The target is the RTX toxin-activating lysine-acyltransferase from Enterobacterales.

Target sequence: MSEWQQRILPSFELNQFCYYEDEHGHPIAFCNWAFLSEQNRDELLSGERELIHTDWRSGPHIFFPEMIAPFGHGREVARDLRRRVFLPWKGQKACTVRGKLDVQNNRCIRQVQWFFV

Starting binder sequence: DEFIDFERKDGSEVRIRRRDGIISPYKEYLIKLIIAINIKKDGKIFKELIKYIKKNKKKYLKKKGDEISFLIKELFN

Modelled complex:
Amino acid sequence: MSEWQQRILPSFELNQFCYYEDEHGHPIAFCNWAFLSEQNRDELLSGERELIHTDWRSGPHIFFPEMIAPFGHGREVARDLRRRVFLPWKGQKACTVRGKLDVQNNRCIRQVQWFFV
Amino acid sequence: DEFIDFERKDGSEVRIRRRDGIISPYKEYLIKLIIAINIKKDGKIFKELIKYIKKNKKKYLKKKGDEISFLIKELFN
């Protein structure tokens, strides 16, 4: 099963995503989220397995598979997420996994990031 | 669909718009291109998106302007 089919498409089907444009209509950001059970979250954060479609509404824990803002709008998007999109969940812990380049070993490593919405 | 205005600490302004709800096939295509660009060549998802776009481009490019052509050029450069 492709990563696109597992990490992106379910969020479109469930309407669990945000898409942002600049004032000229150019796409500048995309993020999506899943509501995971504790077990599913722990398995995904450990790297044991990849996200599957049945994970996306399995529990109360907020996980962001994709948080993409390559043109420098990350702070504005995060503010909008907290103020508008995730207002009902204010103060809840959320997480994502990022790839970090390990320059010494010329490889990418996984880094779990925790934050509050 | 309203614009949201921000003022950064350096005094500059940022204006963005959140596009909520159901995304048309055209917008879905654009989001996929953004994801592909940001992944920056891992290239697993990028290759899958390119194959999907090429396989379905007629479906998604019916009423395309220069915006899609620009993004495709960025992906292939």
């Amino acid at each position: 099963m492709s990563e696109w089919q597992q990490r992106i498409l379910p969020s479109f089907e469930l309407n669990q995503f945000c898409y942002y444009e600049d004032e000229h209509g150019h796409p500048i950001a995309f993020c999506n989220w899943a509501f995971l059970s504790e077990q599913n979250r722990d398995e995904l954060l450990s790297g044991e397995r990849e996200l599957i479609h049945t994970d996306w509404r399995s529990g109360p824990h907020i996980f962001f598979p994709e948080m993409i803002a390559p043109f420098g709008h990350g702070r504005e998007v995060a503010r909008d997420l907290r103020r508008r999109v995730f207002l009902p969940w204010k103060g809840q812990k959320a997480c994502t996994v990022r790839g970090k380049l390990d320059v010494q070993n010329n490889r990418c490593i996984r880094q779990v990031q925790w934050f509050f919405v | 669909d309203e614009f949201i205005d921000f003022e950064r600490k350096d005094g500059s302004e940022v204006r963005i718009r959140r596009r909520d709800g159901i995304i048309s096939p055209y917008k879905e295509y654009l989001i996929k291109l953004i994801i592909a660009i940001n992944i920056k060549k891992d290239g697993k998802i990028f290759k899958e998106l390119i194959k999907y776009i090429k396989k379905n481009k007629k479906k998604y490019l019916k009423k395309k302007g220069d915006e899609i052509s620009f993004l495709i050029k960025e992906l292939f450069n």

All structures and binding effects described here were computed, not measured.

## Mutant 1: F3I, I16L, E28M

In the starting binder, F3 lay against target E23, I16 against target Y20, I28 and E76, and E28 against target F12. The mutations were predicted to weaken binding, and the starting design remained the incumbent, the best design so far. The mutant could not be placed reliably on the target, leaving the responsible mutation unidentified.

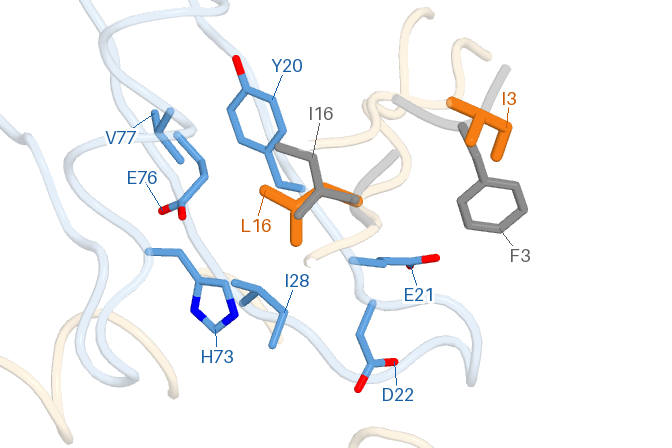
Binder I16L and F3I near target Y20, E21, I28 and E76, with old side chains gray, new ones orange and target residues blue. These views use one predicted model apiece and draw its polar contacts as dashes; the text counts only contacts that most of the models share.

## Mutant 2: R8H, E28Y

Binder R8, on the first strand, formed a salt bridge with target E76 and a hydrogen bond to the target G72 backbone, while E28 contacted target F12. Predicted affinity fell, and the incumbent stood. No dependable complex emerged. Histidine is shorter than arginine and mostly uncharged, so it may not have sustained both bonds, although E28Y could also have contributed.

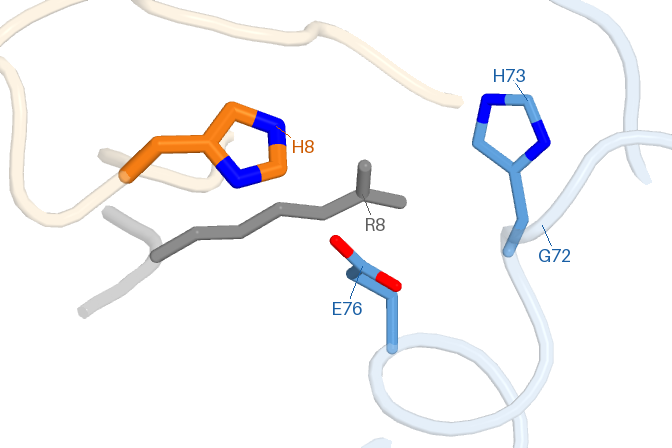
Binder R8H beside target G72, H73 and E76.

## Mutant 3: R17T, E28W

Binder R17, on the second strand, held target E21 through a backbone hydrogen bond and a salt bridge. E28 again started against target F12. The mutant was expected to be a weaker binder and was discarded. Its placement was uncertain. Threonine cannot form the salt bridge, and tryptophan may have crowded the first helix's contact face.

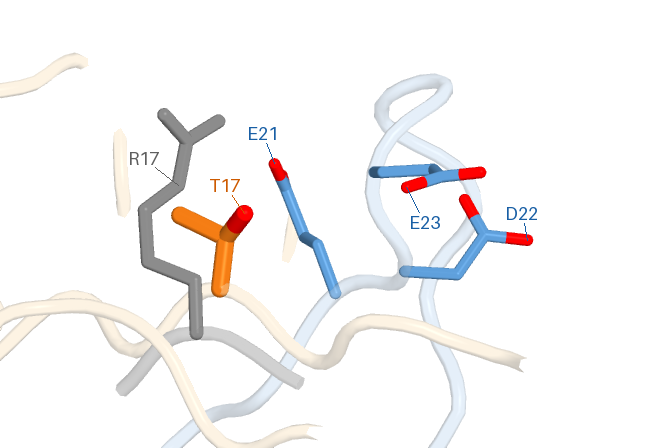
Binder R17T beside target E21, D22 and E23.

## Mutant 4: R19P, L30E, E67L

Binder R19 paired its backbone with target Y19, lay against that residue and formed a salt bridge with target E21. L30 grazed target Y19, and E67 had no stable contact. The combination was computed to be unfavorable and was not kept. No reliable binding mode was found. Proline lacks a backbone amide hydrogen and distorts strands, making disrupted pairing a plausible cause.

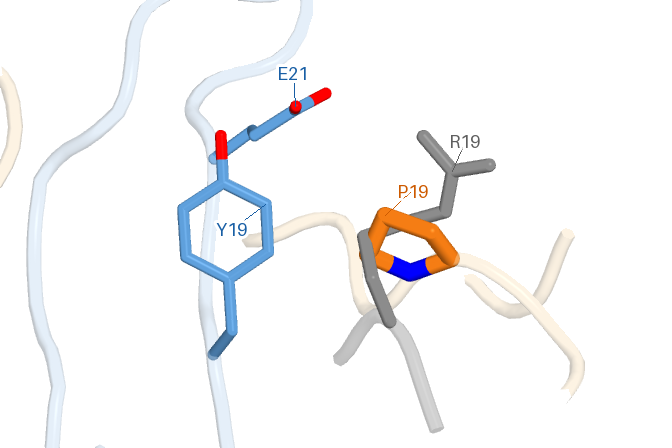
Binder R19P beside target Y19 and E21.

## Mutant 5: F3D, I23K, K44I

These three binder loop residues touched target E23, F17 and E3, respectively. Predicted affinity was essentially unchanged, so the incumbent stayed. None of the new side chains made a lasting contact, and the binder shifted. Its I22 met target Y19, while the R17 salt bridge to target E21 and contacts with target V85 and W4 disappeared. The original loop contacts thus appeared dispensable.

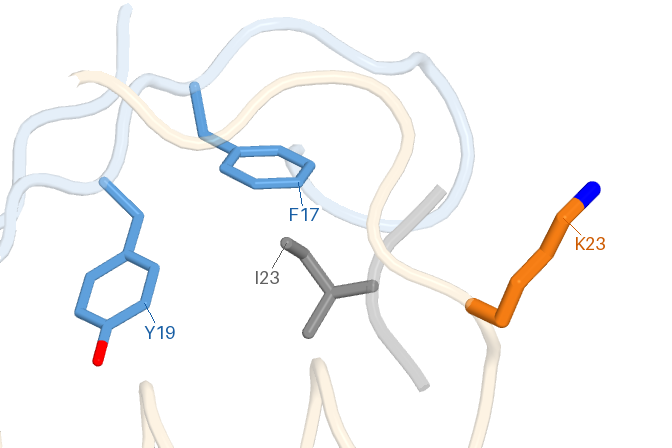
Binder I23K near target F17 and Y19.

## Mutant 6: R8N, I22L, I31V

Binder R8 bonded to target G72 and E76, I22 brushed target N15, and I31, on the first helix, rested against target Y19 and F30. The modelled interaction got weaker, and the mutant was dropped. The complex was too uncertain to yield contacts. Asparagine lacks arginine's charge and reach, and valine may have underfilled the space between the aromatic rings.

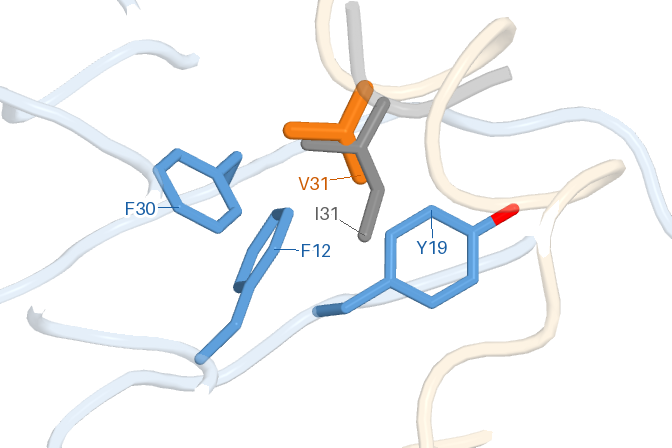
Binder I31V near target F12, Y19 and F30.

## Mutant 7: G21Q, I22V

In the loop after the binder's second strand, G21 lightly touched target N15 and F17, and I22 grazed target N15. The mutations made little difference to predicted binding and were not retained. Neither new residue engaged the target consistently. The binder moved, bringing its Y52 against target Q5 and separating its R18 from target V85, changes that may have offset each other.

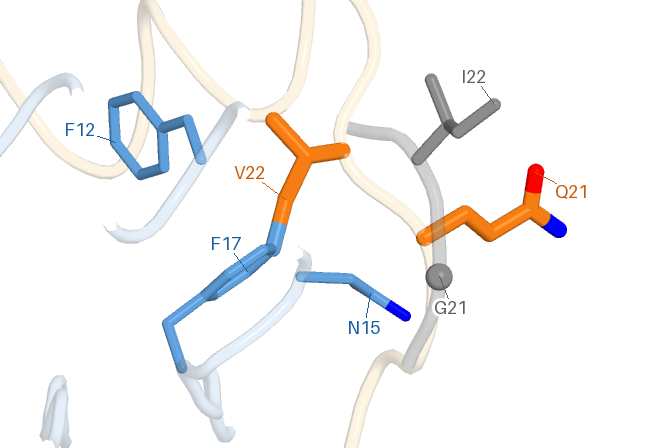
Binder I22V and G21Q near target F12, N15 and F17.

## Mutant 8: N38F, F46D, E74Y

Binder N38, on the first helix, contacted target I68, whereas F46 and E74 had no regular partners. Predicted affinity rose sharply, and this mutant became the incumbent.

F38 covered target I68 and P70. Binder K41 gained a hydrogen bond to the target P70 backbone, and binder L71 reached target P27 and F71, although binder L49 left target W4. D46 sat near the like-charged target E3, and Y74 made no consistent contact. An aromatic ring replacing a polar amide on a nonpolar patch was the likeliest source of the gain, but it was not tested alone.

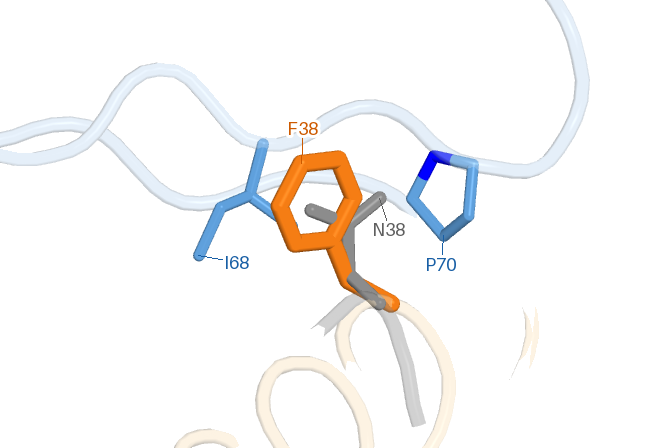
Binder N38F beside target I68 and P70.

## Mutant 9: R17I, K27A

Binder R17 made backbone and ionic bonds to target E21, and K27 lay along target Y19. The pair was computed to be strongly unfavorable and was rejected.

I17 kept the backbone bond but lost the salt bridge, and A27 scarcely reached target Y19. Binder F3 and R15 both left target E23, while new contacts formed with target R84 and V77. Removing two positive charges near target E21 and E23 may have loosened this edge. The salt bridge alone was an incomplete explanation, since mutant 5 had lost it without a predicted penalty.

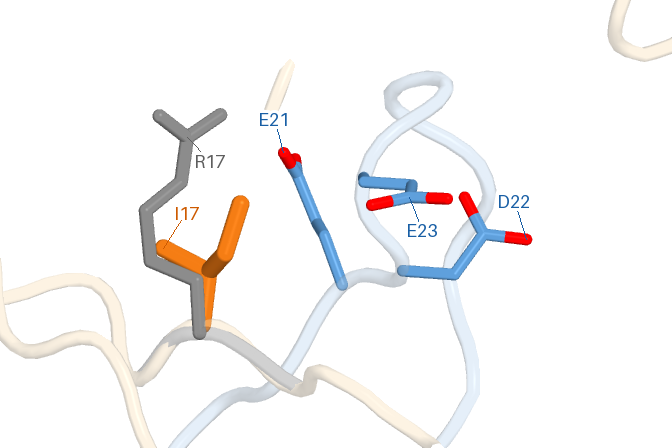
Binder R17I beside target E21, D22 and E23.

## Mutant 10: R8M, R15M, I34M

Binder R8 engaged target G72 and E76, R15 lay against target E23, and I34 touched target P27 and P70. With methionine at all three sites, the modelled interaction got much weaker, and mutant 8 remained the incumbent. No trustworthy complex was obtained. Losing two positive charges beside target glutamates was a possible cause, inseparable here from the change at position 34.

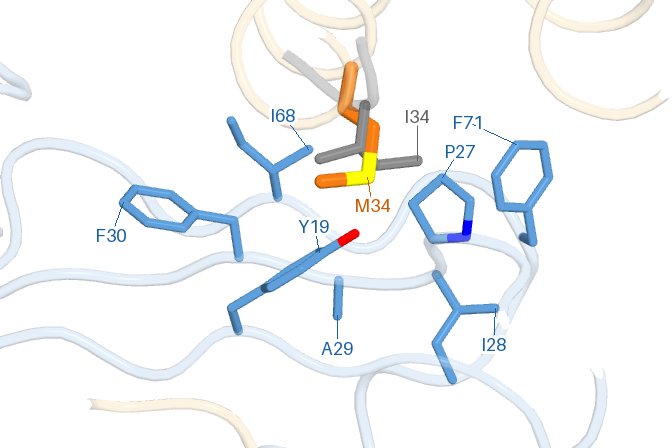
Binder I34M near target P27, I28, A29, I68 and F71.

## Mutant 11: F3Y, R8V, F38Y

Binder F3 contacted target E23, R8 bonded to target G72 and E76, and F38 covered target I68 and P70. This mutant was expected to be a far weaker binder and was set aside. Its position on the target was unresolved. Valine could make neither of R8's side-chain bonds, and the added hydroxyl at position 38 may have suited the nonpolar patch poorly.

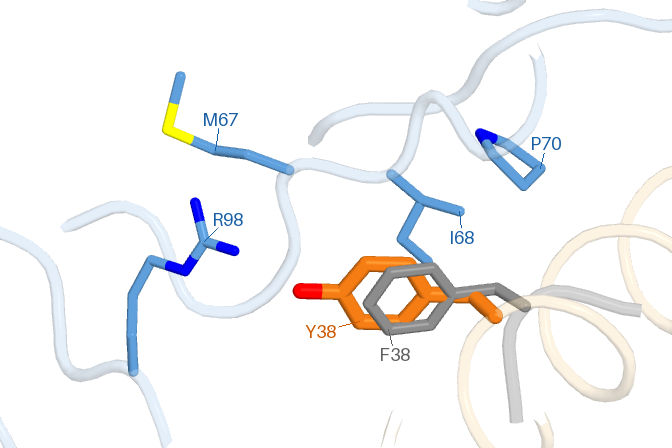
Binder F38Y near target M67, I68, P70 and R98.

## Mutant 12: F3L, R18K, E48S

Binder R18 lay against target C18, Y20 and V85 and formed a salt bridge with target D80, close to the like-charged target R84. F3 touched target E23, and E48 had no persistent contact. Predicted affinity fell steeply, leaving the incumbent in place. The mutant had no well-defined bound arrangement. Lysine preserved the charge, so arginine's broad, flat guanidinium group may have mattered, though the other mutations could not be excluded.

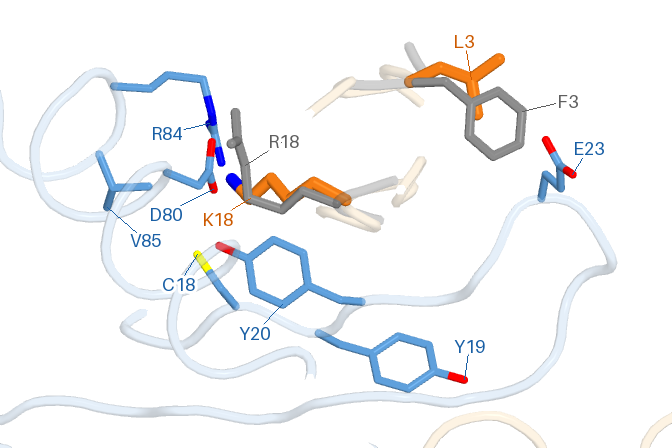
Binder R18K and F3L near target C18, Y20, E23, D80, R84 and V85.

## Mutant 13: E28D, I37A, D46E

In the incumbent, binder E28 touched target W4, I37 rested on target P70 and F71, and D46 was near target E3. The mutations were predicted to weaken binding greatly and were not adopted. The complex could not be modelled with confidence. Two mutations conserved charge, so the nonpolar surface removed by I37A was a reasonable suspect.

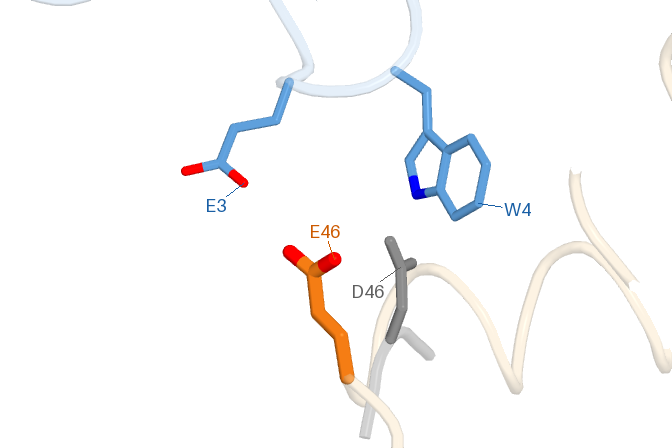
Binder D46E near target E3 and W4.

## Mutant 14: I34L, K57V

Binder I34 contacted target P27 and P70, while K57, on the second helix, had no stable partner. The modelled interaction stayed about as strong, and the incumbent was retained. L34 added target I28 and A29 to its contacts, and binder F70 met target F71, but V57 stayed unengaged. Binder R17 lost its salt bridge to target E21, perhaps cancelling the extra packing.

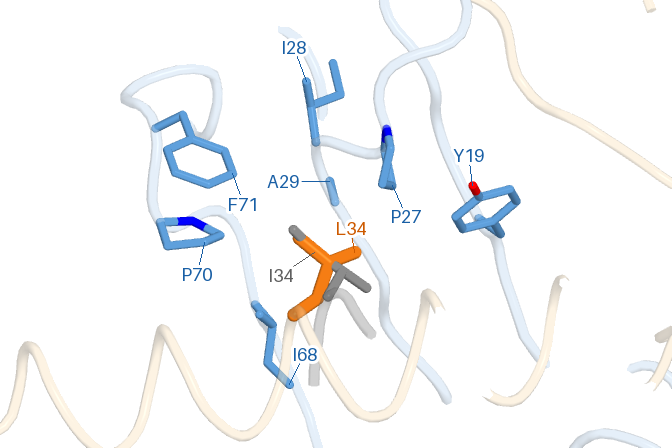
Binder I34L near target P27, I28, A29 and P70.

## Mutant 15: R8K, R15Q, I34A

Binder R8 bonded to target G72 and E76, R15 touched target E23, and I34 met target P27 and P70. The set was computed to be highly unfavorable and was discarded. No credible binding mode resulted. Lysine may not have reproduced arginine's two bonds, glutamine removed a charge, and alanine probably left a gap beside the prolines.

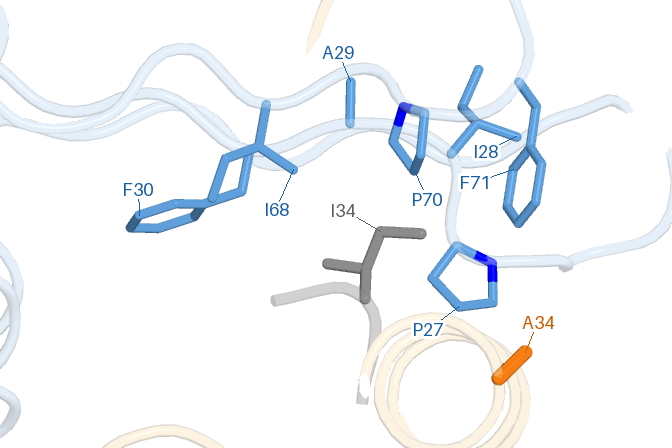
Binder I34A, laid onto the earlier design's pose, near target P27, I28, A29 and P70.

## Mutant 16: F3K, I16F, I31W

Binder F3 touched target E23, I16 fitted against target Y20, I28 and E76, and I31 against target F12, Y19 and F30. A much weaker binder was predicted, so the incumbent stood. The mutant's placement was unreliable. Both isoleucines already had several neighbors, and aromatic rings may have been too large for their sites.

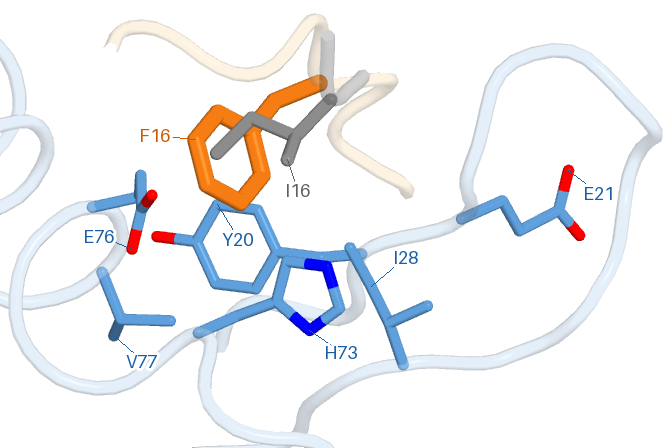
Binder I16F near target Y20, I28, E76 and V77.

## Mutant 17: R8Y, E67H

Binder R8 held target G72 and E76, and E67 only skimmed target H26. Predicted affinity dropped markedly, and neither mutation was kept.

Y8 lay against target R75 and hydrogen-bonded to target E76, but the salt bridge and the bond to target G72 were gone. H67 contacted target H26, and binder E2 gained a salt bridge with target R84. These additions apparently did not replace arginine's interactions, in keeping with the predicted losses for every other mutant at position 8.

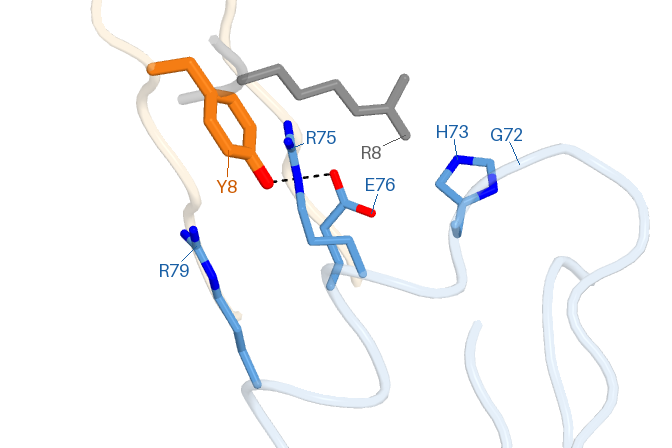
Binder R8Y near target G72, R75, E76 and R79.

## Mutant 18: K32L, L71Y

Binder K32 lay against target W4, and L71, on the second helix, touched target P27 and F71. The mutations were predicted to strengthen binding substantially, and the mutant became the incumbent.

L32 kept the contact with target W4, while Y71 stayed against target F71 and hydrogen-bonded to the target P27 backbone. Binder G21 and K27 gained hydrogen bonds to target N15 and G25, and binder D20 reached target C18. Binder I16 left target I28, and binder R18 moved away from target R84. Leucine probably suited the tryptophan ring, and tyrosine added a polar anchor, but their contributions were not separated.

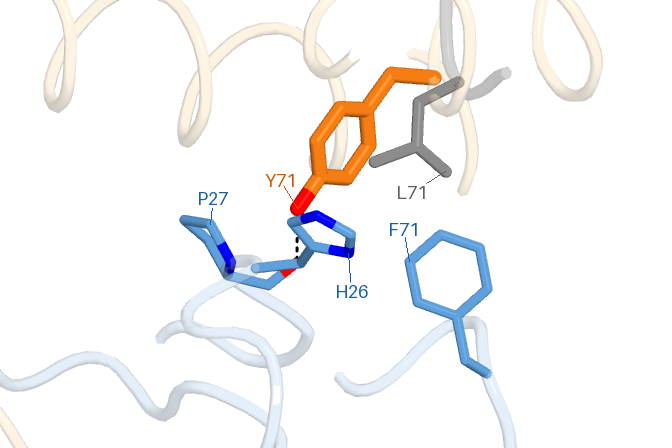
Binder L71Y beside target H26, P27 and F71.

## Mutant 19: D20R, I34L, E48D

Binder D20 touched target C18 and E48 touched target S2, while I34 now contacted target P27, I28, A29 and F71. The modelled interaction got stronger, and all three mutations were kept.

R20 and D48 retained their predecessors' partners, and L34 additionally reached target I68 and P70. Binder F70 met target F71, although binder I16 left target E76 and binder R18 again approached target R84. Leucine may have filled this site better, but I34L had brought no predicted gain in mutant 14, so the new background or the accompanying mutations may have mattered.

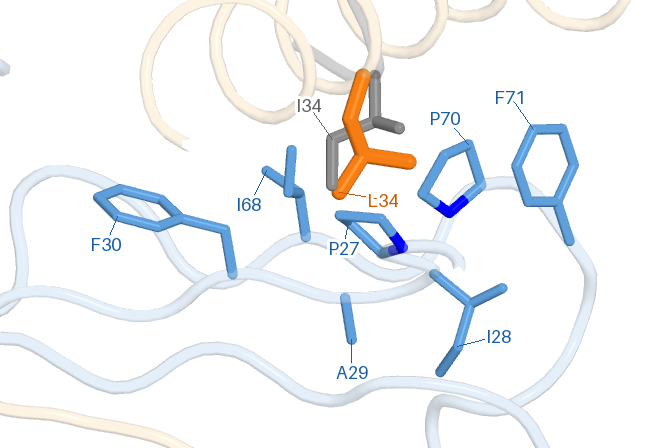
Binder I34L near target P27, I28, A29, I68, P70 and F71.

## Final design and target preferences

Mutant 19 was the best design overall, with a confidently modelled interface and much higher predicted affinity than the start. It carried D20R, K32L, I34L, N38F, F46D, E48D, L71Y and E74Y.

Final binder sequence: DEFIDFERKDGSEVRIRRRRGIISPYKEYLILLLIAIFIKKDGKIDKDLIKYIKKNKKKYLKKKGDEISFYIKYLFN

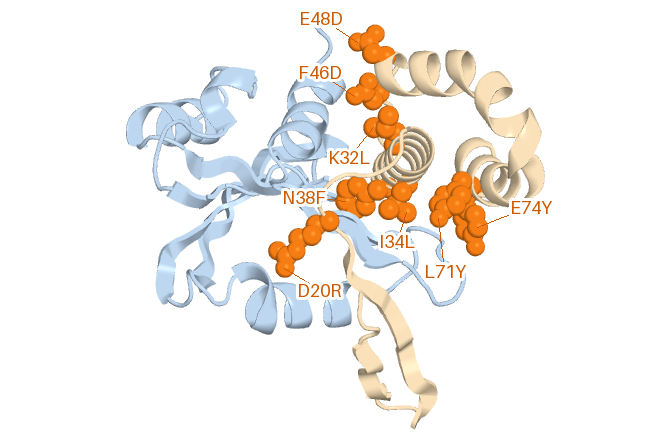
The final complex, with the target pale blue, the binder pale orange and side chains that differ from the start as orange spheres.

The predictions favored a binder strand paired with target Y19 and E21 through positions 19 and 17, with arginines facing the target's acidic residues: R8 at E76, R18 at D80, and R17 and R19 at E21. They also favored broad nonpolar coverage of target P27, I68, P70 and F71 by binder L34, I37 and F38, with binder Y71 adding a backbone hydrogen bond. Medium-sized aliphatic side chains suited the target's aromatic residues, with binder I16 at Y20, I31 at F12, Y19 and F30, and L32 at W4.

Because mutations always came in groups, individual preferences remained inferences. The predictions argued against replacing the arginines at 8, 17 or 18, putting proline in the paired strand, placing bulky rings at 16 or 31, and trimming 34 or 37 to alanine.